# Design review: a minibinder for an archaeal HTH marR-type domain-containing protein

Target sequence: MPKKGKEIFEVFFRRKPAMILVALRQNTKNKYGSVLAKEVDCTYSHAVKILQEMEKSNLVSFQKNGRIKTIELTECGNKVAEHIEKIKTLL

Starting binder: NKIIKKVKKLIKKVVKAAKKKSKSPSLDEEAAEIGRAAPILVRRAEENPELAEHLLPVLPWFLRFYERLLD

A model of the two together, with the target as the first chain:
């Protein structure tokens, strides 16, 4: 049974990693792991695992601001997030 | 088209990885949903080369997600 484009997007691209990348691109105020976890509705530990894997893949970097670590998209991460948003419009 | 062929291969790999990592009822359901959606996504990418072009750089990341990040 064929699915609408919105449903296909949700199956493939509404997963926590994709949601975190898009959240980081759309709003500079969501720079902490705890804030990102709340925004995408997952546990803090799960969000940290995702962010660590994204760092290994060169999609994000952790920046020190004093004693606090913030998260920023790399150029590669920003491009991947942009592709995800365009896929949403094309599906 | 070379881009479409790569996209199809990557989608097949994502489906296989999701099924292999399905170790709980909720992950079984996710793997099944991906399996049902995959042929539709392939068809849409065949119909729209711009979609295929945006899928190509994203799908390797989703494959890595299913290989390494599922809980």
């Amino acid at each position: 049974m064929p699915k609408k484009g919105k449903e296909i997007f949700e199956v493939f691209f509404r997963r926590k990693p994709a949601m975190i990348l898009v959240a980081l691109r759309q709003n500079t105020k969501n720079k902490y792991g705890s804030v990102l976890a709340k925004e995408v509705d997952c546990t803090y530990s799960h969000a940290v695992k995702i962010l660590q894997e994204m760092e290994k893949s060169n999609l994000v970097s952790f920046q020190k601001n004093g004693r606090i670590k913030t998260i920023e998209l790399t150029e590669c991460g920003n491009k991947v997030a942009e592709h995800i948003e365009k896929i949403k419009t094309l599906l | 088209n070379k881009i479409i062929k790569k996209v199809k291969k990557l989608i097949k790999k994502v489906v296989k990885a999701a099924k292999k990592k399905s170790k709980s009822p909720s992950l079984d359901e996710e793997a099944a949903e991906i399996g049902r959606a995959a042929p539709i996504l392939v068809r849409r990418a065949e119909e729209n080369p711009e979609l295929a072009e945006h899928l190509l750089p994203v799908l390797p990341w989703f494959l890595r997600f299913y290989e390494r990040l599922l809980d």

All structures and binding effects here are computational estimates, and none has been tested experimentally.

## Around target L91, F12 and F13

The first candidate makes R44->K and R68->K in the binder. R44 packs on target L91 and hydrogen-bonds to the backbone of L90 and L91, while R68 forms a salt bridge with target E53. Predicted engagement is comparable, and the starting design stays as the template. The lysines keep the packing on L91 and E53 but lose the polar links, which may therefore add little here.

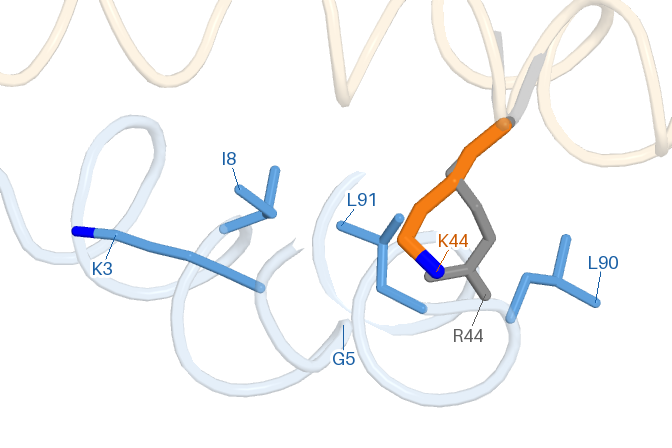
R44->K near target L90 and L91, with the old side chain gray, the new one orange and target residues blue. Only one of the repeated predictions is pictured each time, with dashes for its possible hydrogen bonds; the text goes by what most predictions agree on, which may be fewer bonds.

F62->T replaces a helix 3 ring that rests on target F13 and A18. Introduced alone, it improves predicted binding and becomes the template. T62 only grazes target F12 and F13, but binder V14 now reaches F12 and binder L59 reaches F13. Removing bulk plausibly lets the neighbors settle onto these rings.

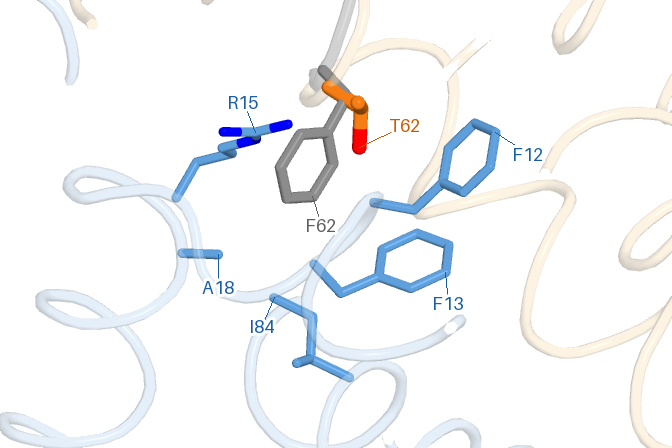
F62->T among target F12, F13 and A18.

Next come I11->T and L51->K. Binder I11 brushes target F12, and L51 packs against target I87, L90 and L91. Predicted affinity falls sharply. T11 has no steady contact, and K51 hardly reaches L90. Putting a charge against that hydrophobic cluster is the likelier cause, though neither change is tried alone.

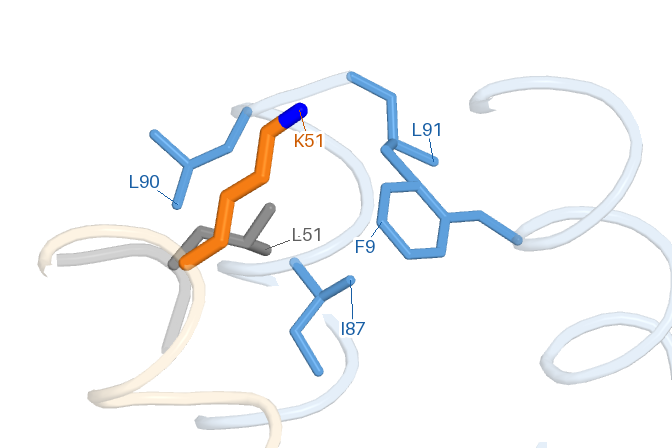
L51->K beside target I87, L90 and L91.

L55->W and L59->F enlarge two binder leucines that touch target F13, with L55 also on I87. The pair is strongly unfavorable for modeled binding. W55 keeps both partners, while F59 moves to target F12. The contacts do not explain so large a loss, though the two rings together may crowd the site.

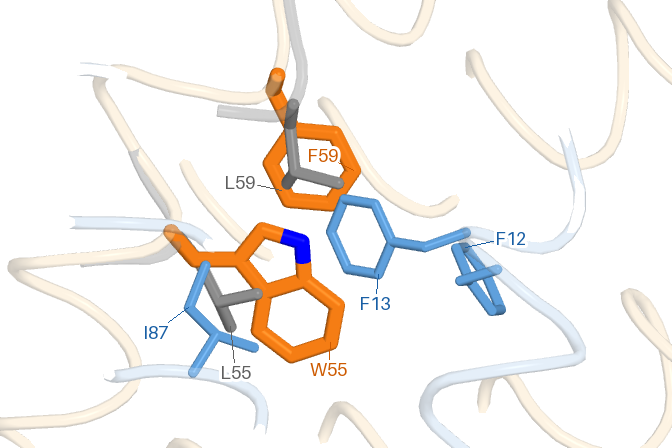
L55->W and L59->F with target F12, F13 and I87.

## The flanks of the hydrophobic patch

E30->F and R64->N change binder residues that form salt bridges with target R15 and E53, respectively. Predicted engagement is reduced. F30 merely skims target V11, and N64 hydrogen-bonds to target S57. That bond seems a poor trade for the charge pairs, but their separate costs are unknown.

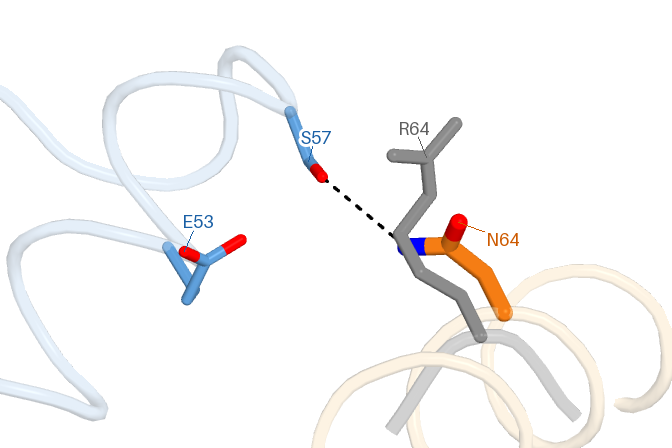
R64->N near target E53 and S57.

H54->W replaces a histidine that hydrogen-bonds to target H83 and lies against K86 and I87. In the model, it impairs binding. W54 packs on target H83, K86 and L90, giving up the hydrogen bond and I87. A compact polar ring appears to suit this partly polar edge better than a larger one.

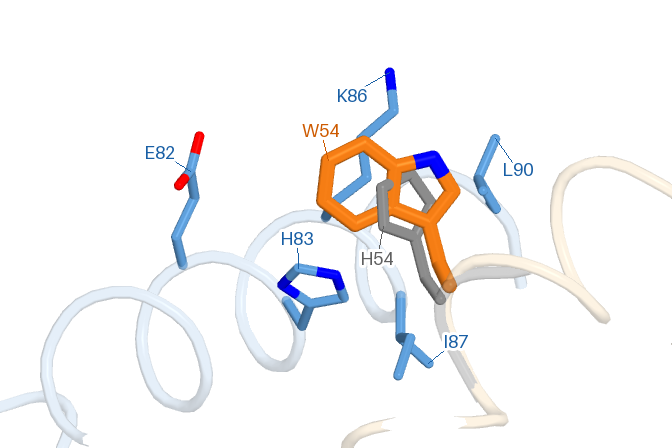
H54->W beside target H83, K86, I87 and L90.

The next candidate combines R36->Q and F65->K. Binder R36 has no steady partner, while F65 sits on target P17 and M54. Predicted affinity worsens. Q36 also makes no lasting contact. K65 lies against target E53 and R14, and the salt bridge from binder R64 to E53 disappears. Lost hydrophobic packing and repulsion from R14 are plausible causes.

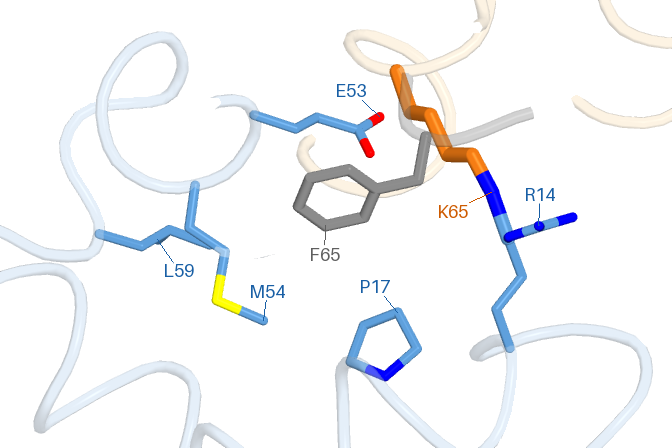
F65->K among target R14, P17, E53 and M54.

R64->Q and F65->L alter the same region, where binder R64 pairs with target E53 and F65 covers P17 and M54. They are predicted to be unfavorable for binding. Q64 hydrogen-bonds to target S57, and L65 keeps only P17. Both neutral replacements of R64 lose the salt bridge and fare worse, which suggests that its charge matters, although each comes with another change.

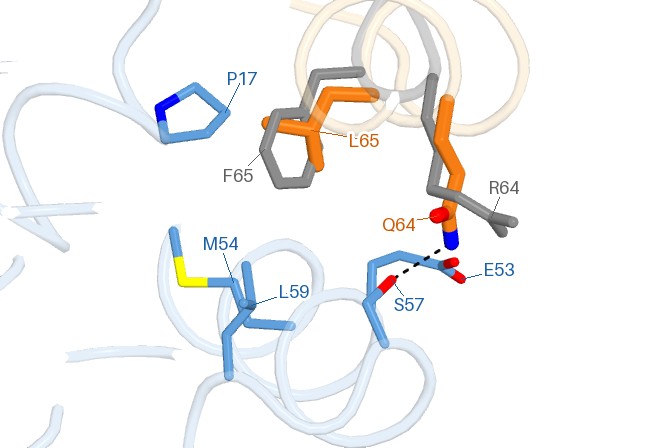
R64->Q and F65->L near target P17, E53, M54 and S57.

A37->E and E50->L change an alanine packed on target F12 and a glutamate packed on target L90. Modeled engagement is greatly reduced. L50 stays on L90. E37 gains a salt bridge with target K3 and touches V11, but leaves F12, and binder V14, I34 and I40 lose hydrophobic contacts. A long, charged side chain at 37 probably disrupts the close fit of helix 2, though E50->L may contribute.

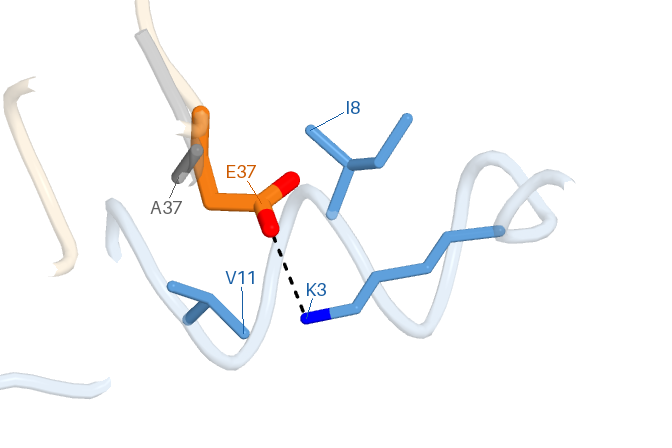
A37->E near target K3, I8 and V11, with the old binder laid onto the new pose.

## Between target F13 and I87

L55->Y puts a ring in place of the leucine spanning target F13 and I87. It has essentially no effect on predicted binding, and the template stands. Y55 keeps both contacts, so the site apparently tolerates some added bulk.

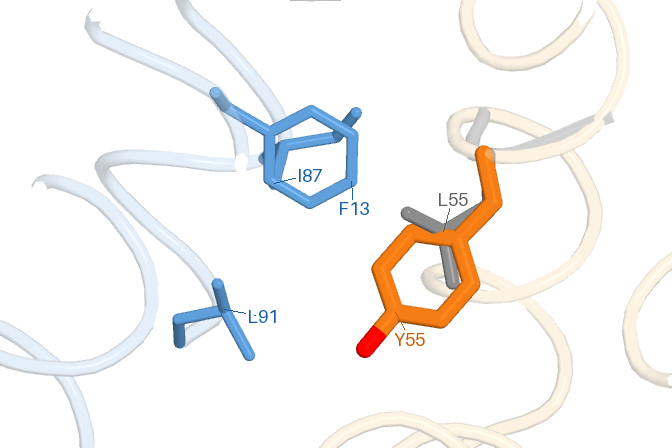
L55->Y with target F13 and I87.

R44->I and L55->T replace the binder residues resting on target L91 and on F13 and I87, respectively. Computed affinity declines. The pose shifts: T55 packs on target F9, I44 faintly touches G5 and F9, and binder L51 and V58 lose I87 and F13, respectively. The shorter side chains may be unable to hold the original arrangement.

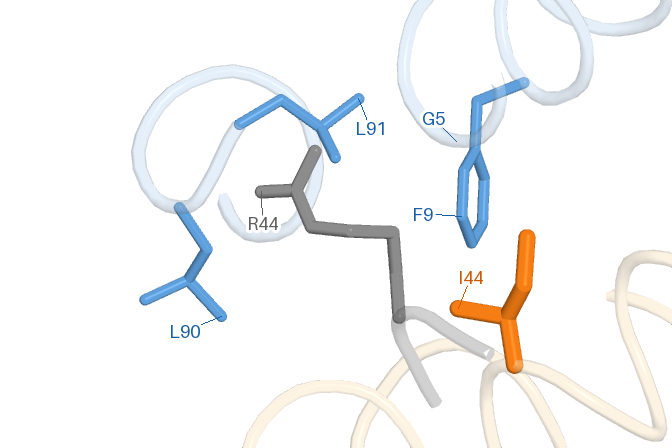
R44->I near target G5, F9, L90 and L91.

L55->V shortens that same link between target F13 and I87, with no accompanying change. It is unfavorable for predicted binding. V55 keeps I87 but misses F13, suggesting that this position needs reach as well as hydrophobicity.

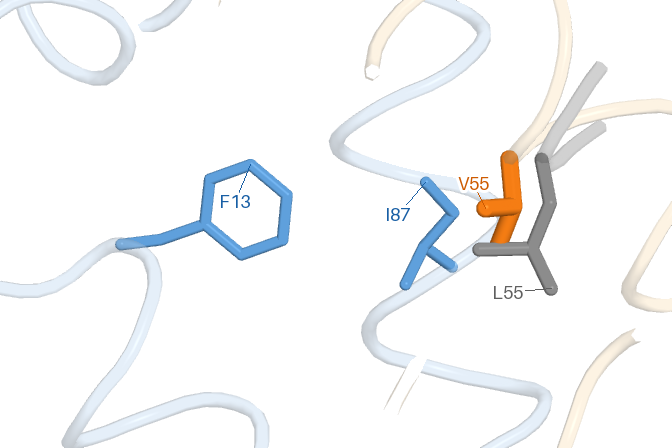
L55->V with target F13 and I87.

L55->D swaps the leucine on target F13 and I87 for an acid. Predicted engagement drops severely. No reliable pose emerges, so new contacts cannot be assigned. Burying a short, charged group between nonpolar residues would be expected to cost a great deal.

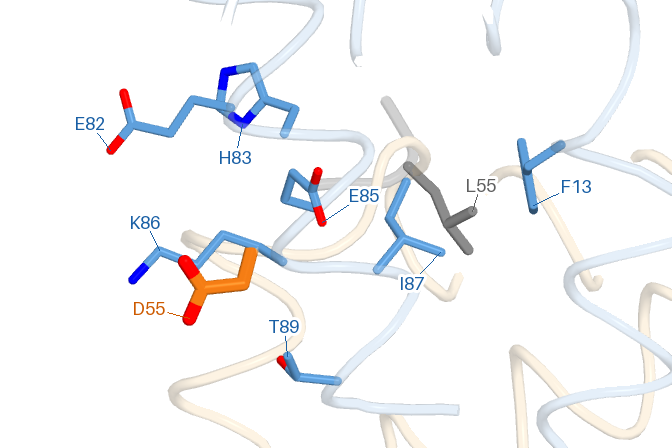
L55->D near target F13 and I87, with the variant laid onto the earlier design's pose.

## Around target P17, H46 and F12

W61->F and D71->Q come together. Binder W61 packs on target S57, L59 and V80, while terminal D71 lightly touches target K16 and H46. The pair improves modeled binding and is carried into the template. F61 keeps the same partners with a smaller ring. Q71 packs on target R15 and P17 and makes a backbone hydrogen bond to H46. Binder E33 also gains a salt bridge with R15, and F65 reaches target L59. A better-seated tail may explain the gain, but neither change can claim it alone.

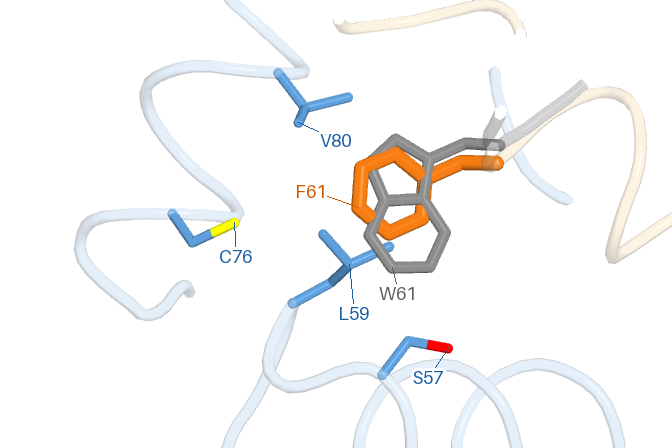
W61->F with target S57, L59 and V80.

E30->D and F65->M follow. Binder E30 forms a salt bridge with target R15, and F65 touches target P17, E53, M54 and L59. Predicted affinity improves, and this candidate becomes the template. D30 scarcely meets R15, and M65 keeps only P17 and E53. However, binder F61 trades target S57 for P17 and A18, and binder E50 pairs with target K86. Flexible methionine may make room for F61, though the earlier candidate with leucine shows no such gain, and E30->D may share the credit.

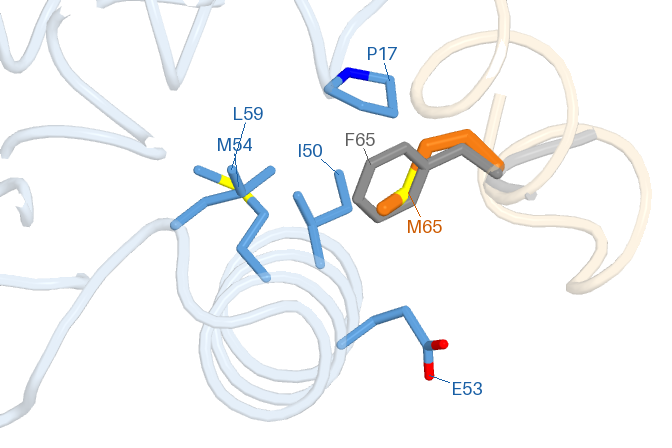
F65->M among target P17, E53, M54 and L59.

I34->V and L70->I change an isoleucine on target V11 and F12 and a leucine on target K49, I50 and E53, whose backbone also hydrogen-bonds to H46. They are unfavorable for computed binding. V34 loses V11. I70 loses K49, its backbone bond moves to target R14, and binder Q71 leaves R15. Reduced packing at either site could be responsible.

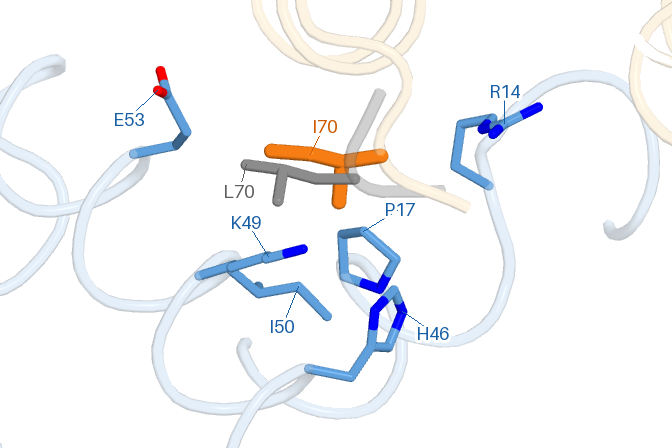
L70->I near target R14, H46, K49, I50 and E53.

V14->I is paired with L70->I, altering the binder's contact with target F12 and, again, its hold on H46, K49, I50 and E53. Predicted engagement is reduced. I14 only brushes F12, while I70 again loses H46 and K49 and binder Q71 leaves R15. The repetition suggests that branching close to the backbone unsettles the tail, though L70->I is never isolated.

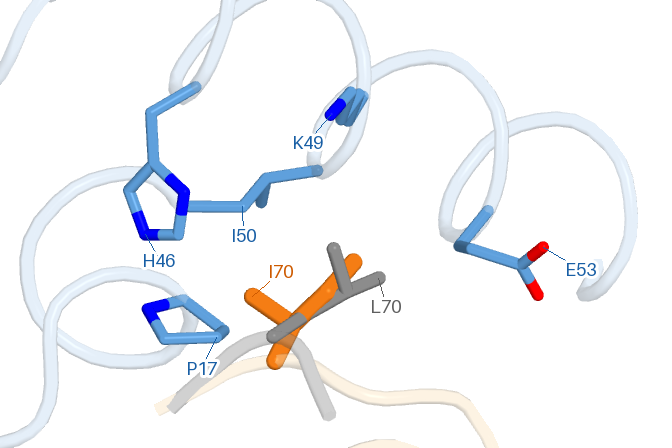
L70->I with target H46, K49, I50 and E53.

## What this target wants

The best design carries F62->T, W61->F, D71->Q, E30->D and F65->M. It has a confidently modeled interface and is predicted to bind far better than the starting binder.

Final sequence: NKIIKKVKKLIKKVVKAAKKKSKSPSLDEDAAEIGRAAPILVRRAEENPELAEHLLPVLPFTLRMYERLLQ

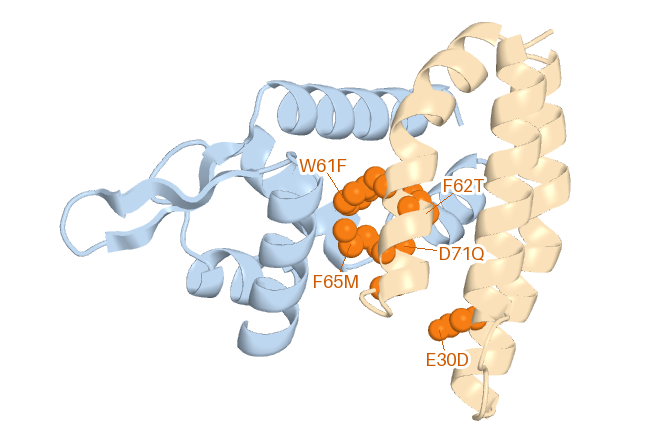
The final complex, with the target pale blue, the binder pale orange and side chains that differ from the start as orange spheres.

The predictions favor a close hydrophobic fit over target I8, V11, F12, F13, I87, L90 and L91. Binder V14, I34, A37, L41, L51, L55, V58 and L59 supply most of it. Position 55 needs to reach both F13 and I87, as leucine and tyrosine do. Position 62 does better with a small threonine than with phenylalanine.

Around that core, the models favor binder H54 for its hydrogen bond to target H83 and, less certainly, R64 for its salt bridge to target E53. Binder 44 and 68 tolerate lysine. Paired changes support moderately sized nonpolar side chains, F61 and M65, near target P17, with L70 on target K49 and I50 and a neutral Q71 beside it.

The clearest things to avoid in these predictions are an acid or a short side chain at binder 55 and tryptophan at 54. Paired changes also argue against charges at 37, 51 and 65, large rings at both 55 and 59, and isoleucine at 70.